Fitting a nanobody to a helix and strand of acylphosphatase

How can a binder cover greasy side chains without stranding the charges beside them? This site on a Bacteroidota acylphosphatase poses that problem: a helix and neighboring strands present aromatic and aliphatic groups alongside acidic and basic ones. The binder is a nanobody (VHH). All structures and outcomes here come from computation, and none is measured.

Target sequence: MEHINITISGRVQGVWFRKYTQTQAIKLGIKGFVKNLPDGSVYAEAEAEQPILDRFIAWCYVGSPLSSVKEVKWEQGDVQHFSAFEIR

Starting nanobody: QVQLQESGGGLVQPGGSLRLSCAASGDVDSIVLQGWYRQSPGKQRELVATIYIDGGTFHVYSVKGRFTISRENAKNAWYLQMNSLKPEDTGVYYCHAVDRSLEASWGQGTQVTVSS

The two are predicted to dock like this:
């Protein structure tokens, strides 16, 4: 069980990014949340085994159909034991 | 499509070192992450290490401090430096990549045997 904090920048707000993120997380069995930040980026926290998190990170580089992802930064964090994947 | 080929496996004594190499060809500009997996006898294939597009890395706990993943973008290659090898590191090592279509590509595998 690993925990990651992800920040996704580019044209990523107003393009259904958070909804597509939640859909991907549910497909992969990932718990956590995704939210918009005031600086225009998208922030997520995700918990799963690392092979599953790697698939999620790969998706973040692709993004939602109308998005244009410029950068994905992530780091490990402490496991919080989320029960679902929420849009916040 | 991306094609991957491993090299550098072999027989080594406990405490020894090996360096694995992965060469990628085909649509290499589409790769968004690269890694190494291994399969020990009687076990499922498991993650060893990942390197991401920004250069960050992840190593599983059992190899942390002993193994190091690295990448040479100019050569479309990545490596696994394996130090302080133990018998439990024995297995077939596979290089691995995921591209922008979210398809995984695998090499054929290279045998690593750690035995006295």
């Amino acid at each position: 069980m690993e925990h990651i904090n992800i920040t996704i920048s580019g044209r990523v707000q107003g393009v259904w990014f958070r909804k597509y993120t939640q859909t991907q997380a549910i497909k992969l069995g990932i718990k956590g949340f995704v939210k918009n930040l005031p600086d225009g980026s998208v922030y997520a926290e995700a918990e799963a085994e690392q092979p599953i998190l790697d698939r999620f990170i790969a998706w973040c580089y692709v993004g939602s159909p109308l998005s244009s992802v410029k950068e994905v930064k992530w780091e490990q964090g402490d496991v919080q034991h989320f029960s679902a994947f929420e849009i916040r | 499509q991306v094609q991957l080929q491993e090299s550098g496996g072999g027989l080594v004594q406990p405490g020894g070192s090996l360096r694995l190499s992965c060469a990628a060809s085909g649509d290499v500009d589409s790769i968004v992450l690269q890694g190494w997996y291994r399969q020990s006898p009687g076990k499922q294939r498991e993650l060893v290490a990942t390197i991401y597009i920004d250069g960050g890395t992840f190593h599983v706990y059992s190899v942390k401090g002993r193994f190091t993943i690295s990448r040479e973008n100019a050569k479309n290659a990545w490596y696994l430096q394996m130090n302080s090898l133990k018998p439990e590191d024995t297995g077939v090592y596979y290089c691995h990549a995921v591209d922008r279509s979210l398809e995984a590509s695998w090499g054929q595998g290279t045998q690593v045997t750690v035995s006295s």

Numbering runs sequentially along each chain, not by an antibody scheme. Substitutions are always in the binder, and the residues they touch belong to the target. Each trial modifies, and is compared with, the baseline: the best design so far.

1. In CDR2, Tyr52 hydrogen-bonds to the target's Gln50 and Asp54 and packs against Asp54, Ile57 and Trp74, while Phe58 rests on Gln50 and Gln76. Is any binding benefit predicted from Tyr52→Trp + Phe58→Tyr? None; the pair is a predicted liability. Trp52 bonds instead to target Tyr61 and the Val72 backbone, and Tyr58 bonds to Gln76. These and other new contacts apparently fail to replace Tyr52's hold on the helix.

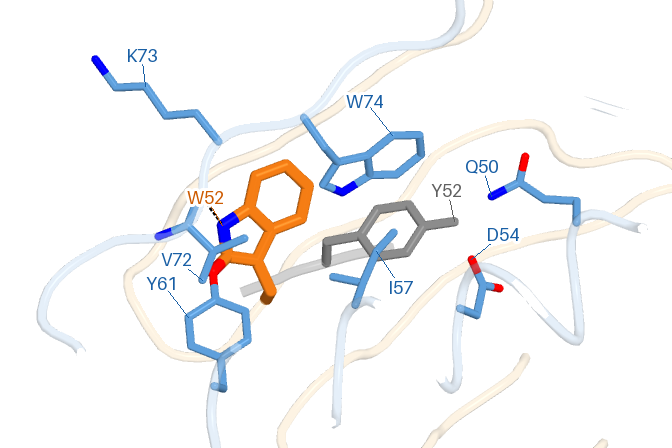
Tyr52→Trp near target Gln50, Asp54, Tyr61 and Trp74, with the old side chain gray, the new one orange and target residues blue. The close-ups each come from a single predicted structure, whose polar contacts are dashed; the text follows the consensus of the predictions, so the two can differ.

2. Phe58 lies on the target's Gln50 and Gln76, and Val98 in CDR3 touches Ala58. Would Phe58→Tyr + Val98→Ile leave the binder binding any differently? Yes, more strongly, by prediction. Tyr58 keeps its packing and adds a hydrogen bond to target Glu2, while the longer Ile98 reaches Arg55 as well as Ala58. Either extension could help, and both enter the baseline.

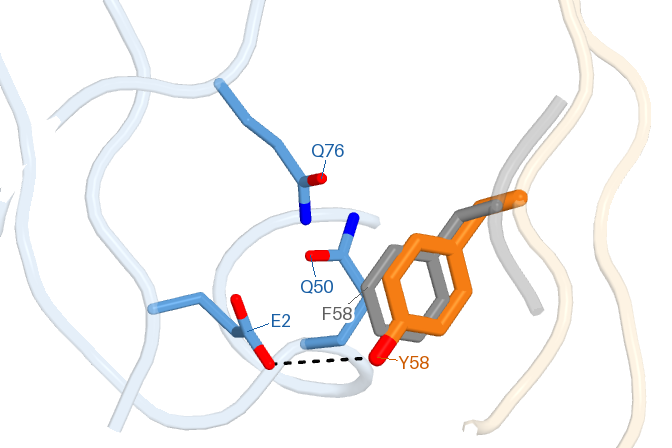
Phe58→Tyr with target Glu2, Gln50 and Gln76.

3. Ile98 packs against the target's Arg55 and Ala58, and Arg100 against Val62. Is the effect of Ile98→Glu + Arg100→Met on affinity positive, negative or null? Strongly negative, as modelled. Glu98 forms a salt bridge with Arg55 but leaves Ala58, and Met100 only grazes Val62. Binder Val32 and Leu102 also lose packing, suggesting that the charge pair cannot pay for the lost nonpolar cover.

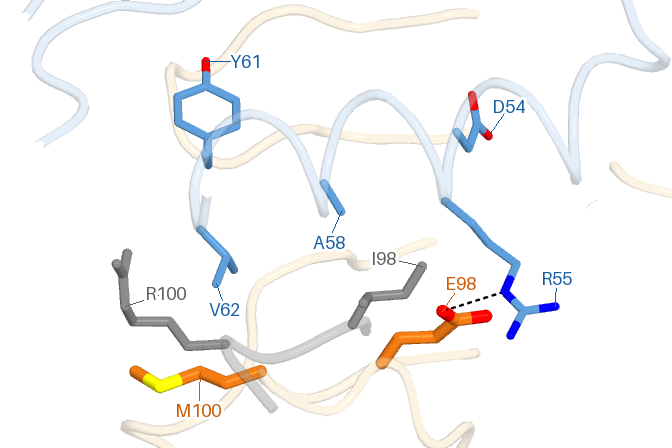
Ile98→Glu + Arg100→Met with target Arg55, Ala58 and Val62.

4. Tyr52 bonds to the target's Gln50 and Asp54, and Tyr58 to Glu2. Is the Tyr52→Trp + Tyr58→His variant affinity-enhancing, affinity-reducing or neutral? It is predicted to be sharply affinity-reducing. No reliable binding arrangement emerges, so contacts cannot explain the result, although both unfavorable tryptophan variants give up Tyr52's hydroxyl.

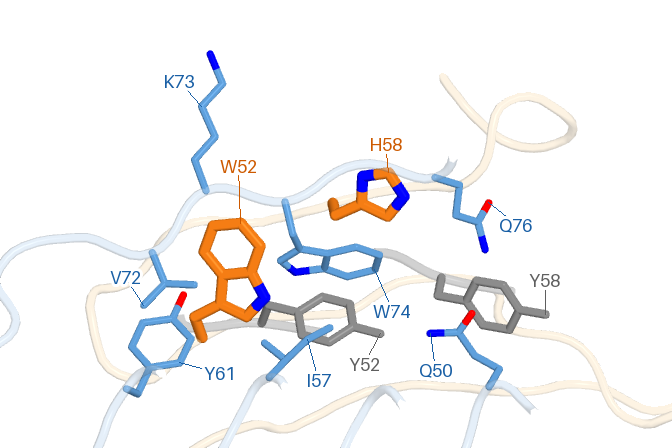
Tyr52→Trp + Tyr58→His with target Gln50, Tyr61, Trp74 and Gln76.

5. Tyr52's ring lies against the target's Ile57 and Trp74, and Ile98 covers Arg55 and Ala58. Would Tyr52→Lys + Ile98→Tyr be preferred for engaging the target? No, the baseline is expected to bind far better. The variant's placement is uncertain. Lysine may be a poor stand-in for a packed ring, or tyrosine may crowd the helix.

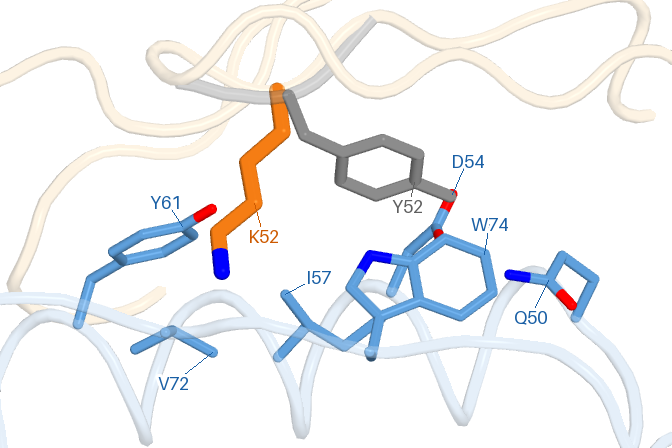
Tyr52→Lys, laid onto the earlier design's pose, with target Asp54, Ile57 and Trp74.

6. Leu33 in CDR1 packs on the target's Asp54 and Ala58, while the binder's own Asp54, in CDR2, skims Tyr61 and Val72. Does Leu33→Phe + Asp54→Glu make the association less stable? Yes, much less stable in the model. Glu54 gains a hydrogen bond to Tyr61, but Phe33 loses Ala58, and binder Thr50, Ile98 and Leu102 each lose a helix contact. The bulky ring may prevent close seating.

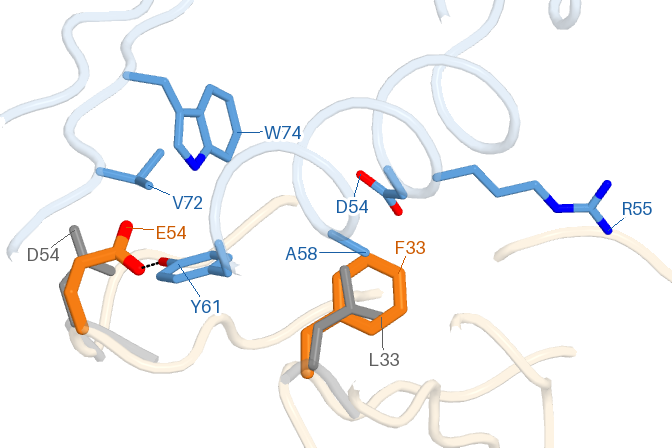
Leu33→Phe + Asp54→Glu with target Asp54, Ala58 and Tyr61.

7. Arg100 touches the target's Val62, while Leu102 packs on Ala58 and Trp59 and bonds through its backbone to Arg55. Does Arg100→Leu + Leu102→Val offer any benefit? No, it is computed to weaken binding. Leu100 packs against both Tyr61 and Val62, but Val102 retains only Trp59. The shorter side chain plausibly costs more than Leu100 adds.

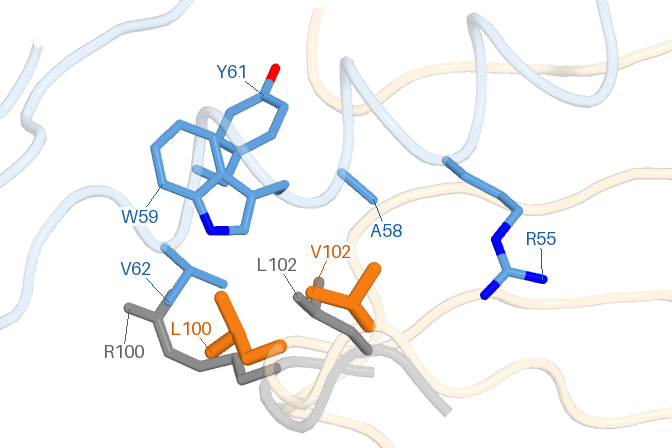
Arg100→Leu + Leu102→Val with target Arg55, Ala58, Trp59, Tyr61 and Val62.

8. Tyr58 bonds to the target's Glu2 and rests on Gln50 and Gln76; Leu102 engages Arg55, Ala58 and Trp59. Would Tyr58→Phe + Leu102→Ala bind any differently from the baseline? Yes, far more weakly, by prediction. Phe58 keeps only Gln50, and Ala102 merely brushes Gln24 and Arg55. Both positions lose contacts, but a second setback on shortening Leu102 suggests that its reach matters.

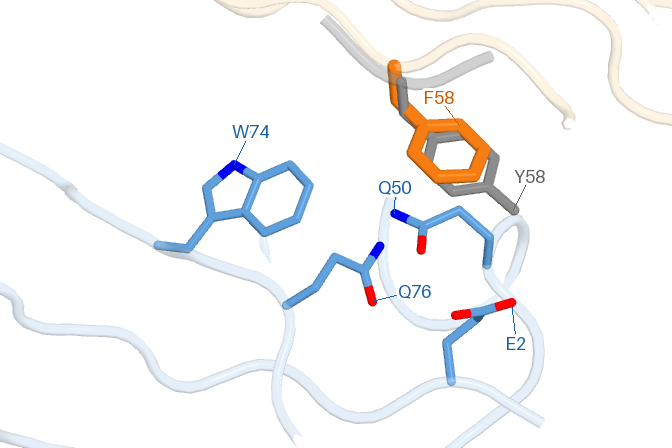
Tyr58→Phe with target Glu2, Gln50, Trp74 and Gln76.

9. Thr50 in CDR2 hydrogen-bonds to the target's Asp54, and binder Asp54 lies loosely by Tyr61 and Val72. Is the effect of Thr50→Lys + Asp54→Leu positive, negative or null? The predicted effect on affinity is strongly negative. With no dependable model of the complex, the cause is open. Lysine complements the target's acid in charge but may be too long for threonine's place.

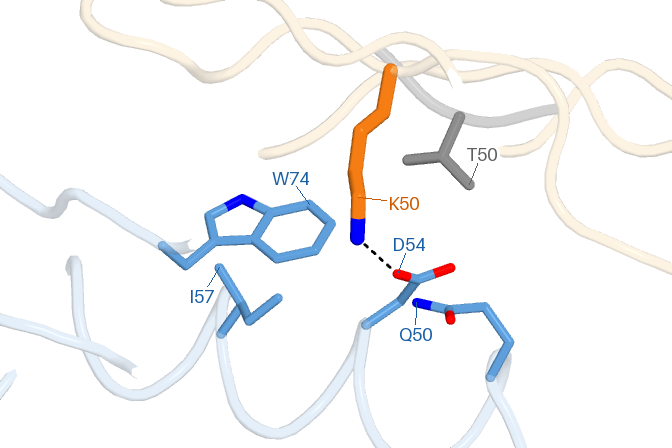
Thr50→Lys with target Gln50, Asp54, Ile57 and Trp74.

10. Binder Asp54 makes only glancing contact with the target's Tyr61 and Val72, and Gly56 has no consistent partner. Is Asp54→Asn + Gly56→Gln affinity-enhancing, affinity-reducing or neutral? Affinity-enhancing, as modelled. Asn54 hydrogen-bonds to the Val72 backbone, Gln56 bonds to the Trp74 backbone and packs on that residue, and binder Arg100 gains a bond to the Tyr61 backbone. Amides can both donate and accept hydrogen bonds, which probably suits this exposed strand. Both substitutions join the baseline.

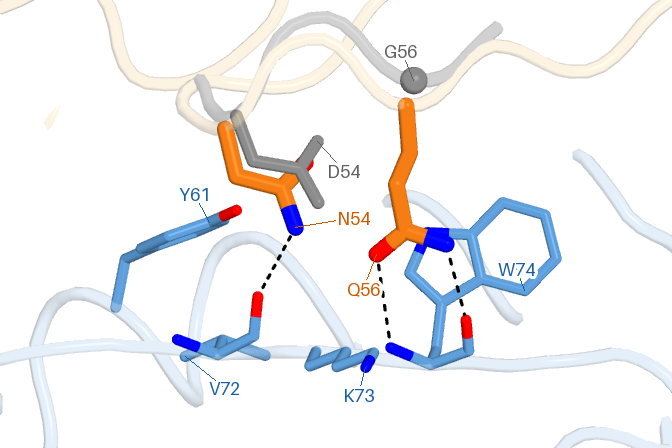
Asp54→Asn + Gly56→Gln with target Tyr61, Val72 and Trp74.

11. Tyr52 bonds to the target's Gln50 and Asp54, and Asn54 to the Val72 backbone. Would Tyr52→His + Asn54→Ser be preferred over the baseline? No, the baseline is predicted to bind much better. His52 preserves the packing and the bond to target Asp54 but misses Gln50, while Ser54 trades Val72 for Tyr61. Binder Val32, Ile98 and Arg100 also lose helix contacts, so the shorter pair may shift the whole fit.

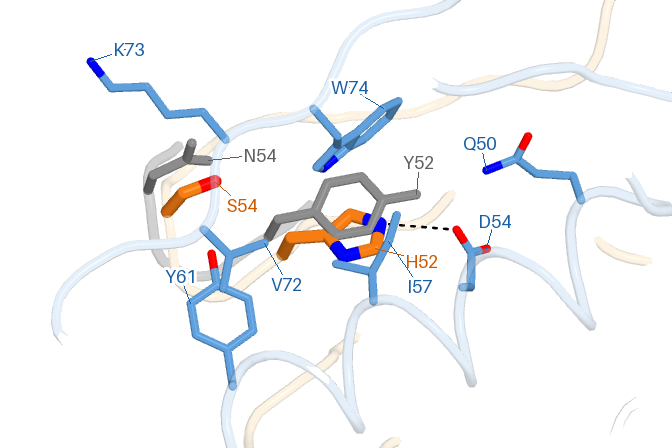
Tyr52→His + Asn54→Ser with target Gln50, Asp54, Tyr61 and Val72.

12. In their packing so far, Leu33 covers the target's Asp54 and Ala58, and Ile98 covers Arg55 and Ala58. Does Leu33→Lys + Ile98→His destabilize the association? Yes, the computed association is far less stable. Lys33 touches only Asp54, without a salt bridge, and His98 only Arg55; binder Tyr58 also loses Glu2 and Gln76. Polar replacements seem ill suited to the patch around Ala58's methyl group.

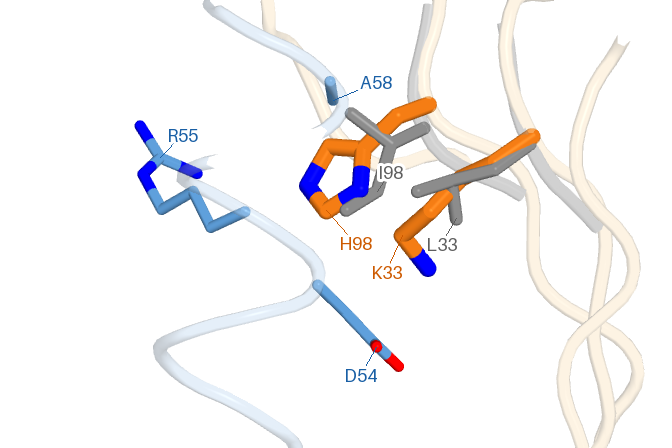
Leu33→Lys + Ile98→His with target Asp54, Arg55 and Ala58.

13. Arg100 bonds to the backbone of the target's Tyr61, and Ala104 in CDR3 just reaches Arg55. Is there any benefit from Arg100→Tyr + Ala104→Gln? Essentially no benefit and no harm are predicted. Tyr100 packs against Tyr61, perhaps offsetting the lost hydrogen bond, and Gln104 remains marginal to Arg55. The baseline is unchanged.

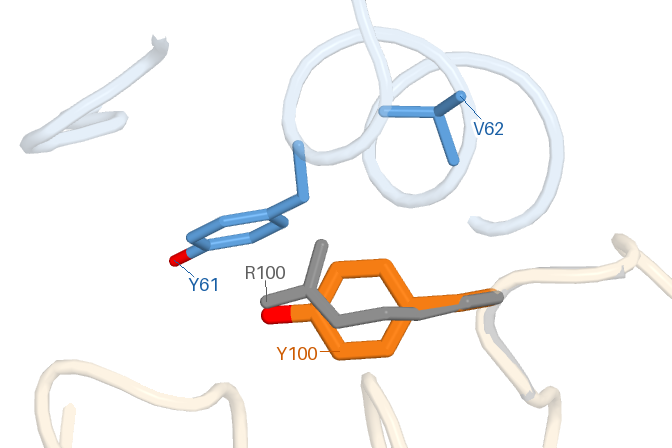
Arg100→Tyr with target Tyr61 and Val62.

14. Thr50 and Tyr52 both hydrogen-bond to the target's Asp54, and Tyr52 also bonds to Gln50. Would Thr50→Lys + Tyr52→Phe change binding? Yes, it is expected to be much weaker. Lys50 makes a salt bridge with Asp54, but Phe52, lacking a hydroxyl, loses both bonds and packs on Ile57, Tyr61 and Trp74. Binder Val32, Leu47 and Tyr58 lose contacts too. The acid appears better served by two well-placed hydroxyls than by a long cation.

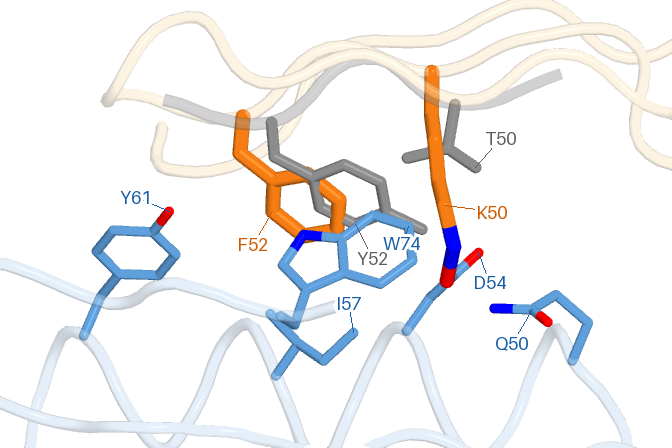
Thr50→Lys + Tyr52→Phe with target Gln50, Asp54, Ile57 and Trp74.

15. Leu33 and Tyr52 both press against the target's Asp54. Is the effect of Leu33→Phe + Tyr52→Arg on affinity positive, negative or null? Heavily negative, by prediction. The variant finds no convincing pose, leaving no contacts to interpret. Arginine could in principle pair with the acid, but it replaces a ring that also fits Ile57 and Trp74, and Phe33 may add crowding.

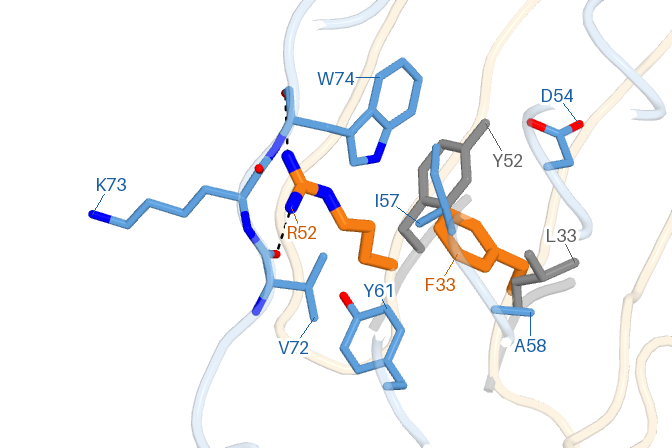
Leu33→Phe + Tyr52→Arg with target Asp54, Ile57, Ala58 and Trp74.

16. Tyr52 bonds to the target's Gln50 and Asp54, and neighboring Ile53 packs on Tyr61. Is Tyr52→Glu + Ile53→Met affinity-enhancing, affinity-reducing or neutral? It is modelled as severely affinity-reducing. The pose is again unresolved. Repulsion between Glu52 and target Asp54 is plausible, though losing tyrosine is the feature shared by every variant at this position.

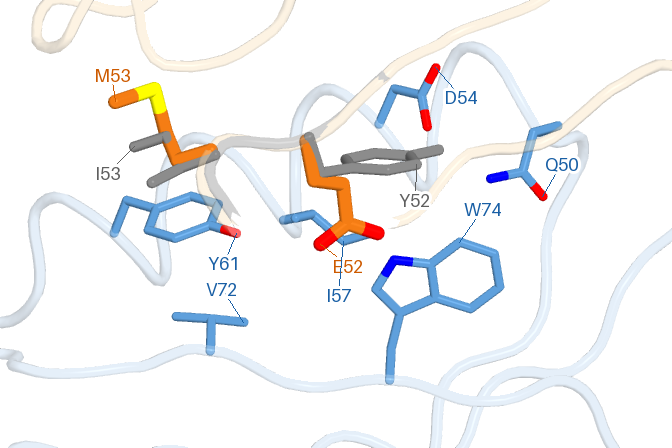
Tyr52→Glu + Ile53→Met, laid onto the earlier design's pose, with target Asp54, Ile57, Tyr61 and Trp74.

17. Gln34 in CDR1 has no regular target contact, and Ala104 only brushes the target's Arg55. Would Gln34→Leu + Ala104→Asp be preferred over the baseline? Yes, it is predicted to bind better. Asp104 forms a salt bridge with Arg55 and, unlike Glu98 earlier, does so without replacing a packing residue. That is the likelier explanation, although Leu34, still without a steady partner, could act indirectly. Both are carried forward.

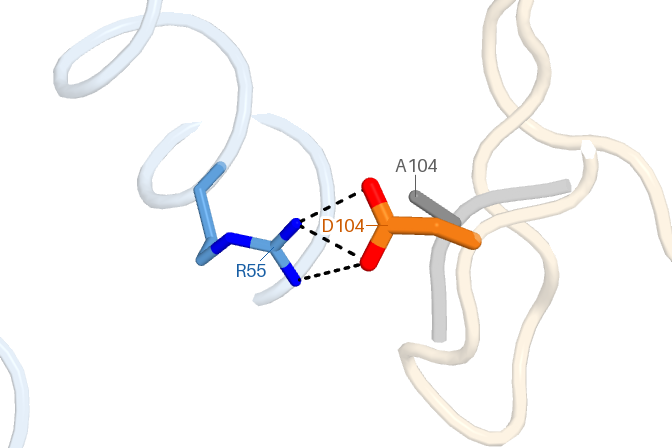
Ala104→Asp with target Arg55.

18. Val32 in CDR1 packs on the target's Ala58 and Tyr61, and Leu33 on Asp54. Does Val32→Ala + Leu33→Arg make the association less stable? Yes, its predicted stability falls greatly. Arg33 forms a salt bridge with target Asp54, and binder Asn54 and Arg100 gain contacts, but Ala32 loses Tyr61 and binder Leu102 loses Val62. Lost packing and the cost of stripping water from the charges may outweigh the gains.

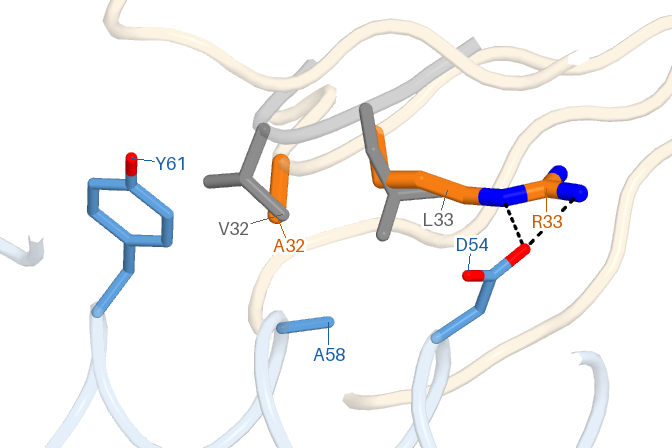
Val32→Ala + Leu33→Arg with target Asp54, Ala58 and Tyr61.

19. Thr57 in CDR2 grazes the target's Trp74, while Tyr58 bonds to Glu2 and packs on Gln50, Trp74 and Gln76. Does Thr57→Ile + Tyr58→Phe bring any binding benefit? Neither benefit nor harm is evident in the prediction, so the baseline stays. Ile57 remains peripheral, and Phe58 keeps the packing while resting against Glu2. The hydroxyl thus seems dispensable here, which points toward Leu102→Ala as the larger problem in trial 8.

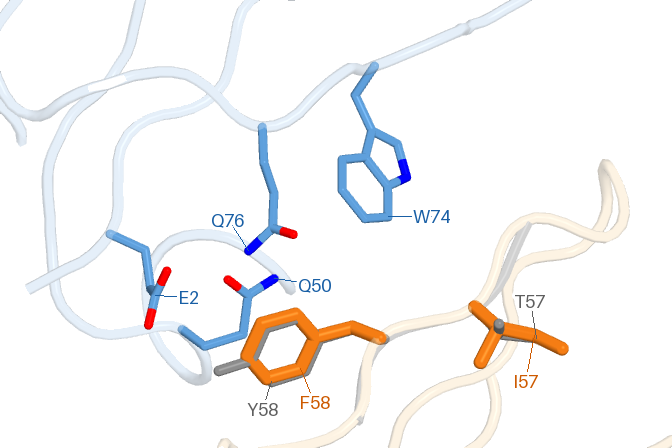
Thr57→Ile + Tyr58→Phe with target Glu2, Gln50, Trp74 and Gln76.

The best design is the one from trial 17, carrying Gln34→Leu + Asp54→Asn + Gly56→Gln + Phe58→Tyr + Val98→Ile + Ala104→Asp. Its interface is modelled with confidence, and it is predicted to bind far better than the starting nanobody.

Final sequence: QVQLQESGGGLVQPGGSLRLSCAASGDVDSIVLLGWYRQSPGKQRELVATIYINGQTYHVYSVKGRFTISRENAKNAWYLQMNSLKPEDTGVYYCHAIDRSLEDSWGQGTQVTVSS

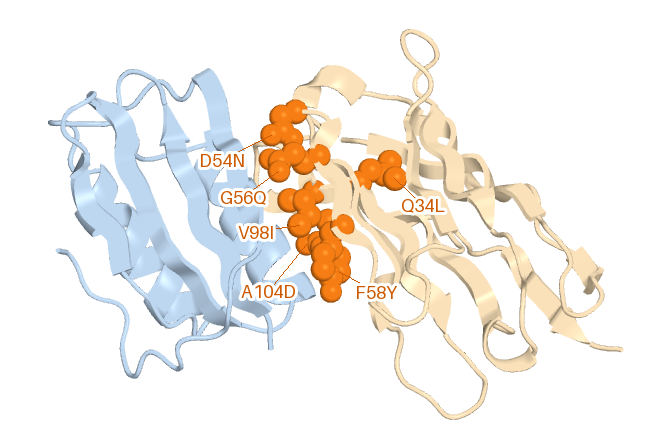
The whole final complex, with the target pale blue, the binder pale orange and side chains that differ from the start shown as orange spheres.

What does this target want? Because substitutions come in pairs, single-position lessons are inferences. At the center, the predictions favor binder Thr50 and Tyr52, whose hydroxyls meet target Asp54 while the tyrosine also engages Gln50, Ile57 and Trp74. Around it they favor aliphatic side chains: binder Val32, Leu33, Ile98 and Leu102 along the helix, with the retained Ile53 on target Tyr61 and framework Leu47 on Gln50 and Pro51.

Toward the edges, they favor amides at binder positions 54 and 56 for the target's strand backbone, an aromatic ring at 58, and an acid at 104 facing target Arg55. Binder positions 57 and 100 appear more tolerant. The predictions disfavor replacing Tyr52, shortening Leu102, enlarging Leu33 to a ring, or placing charges at binder positions 33, 50 or 98, even when a salt bridge results. The designs they favor preserve the central packing and add polar contacts around it.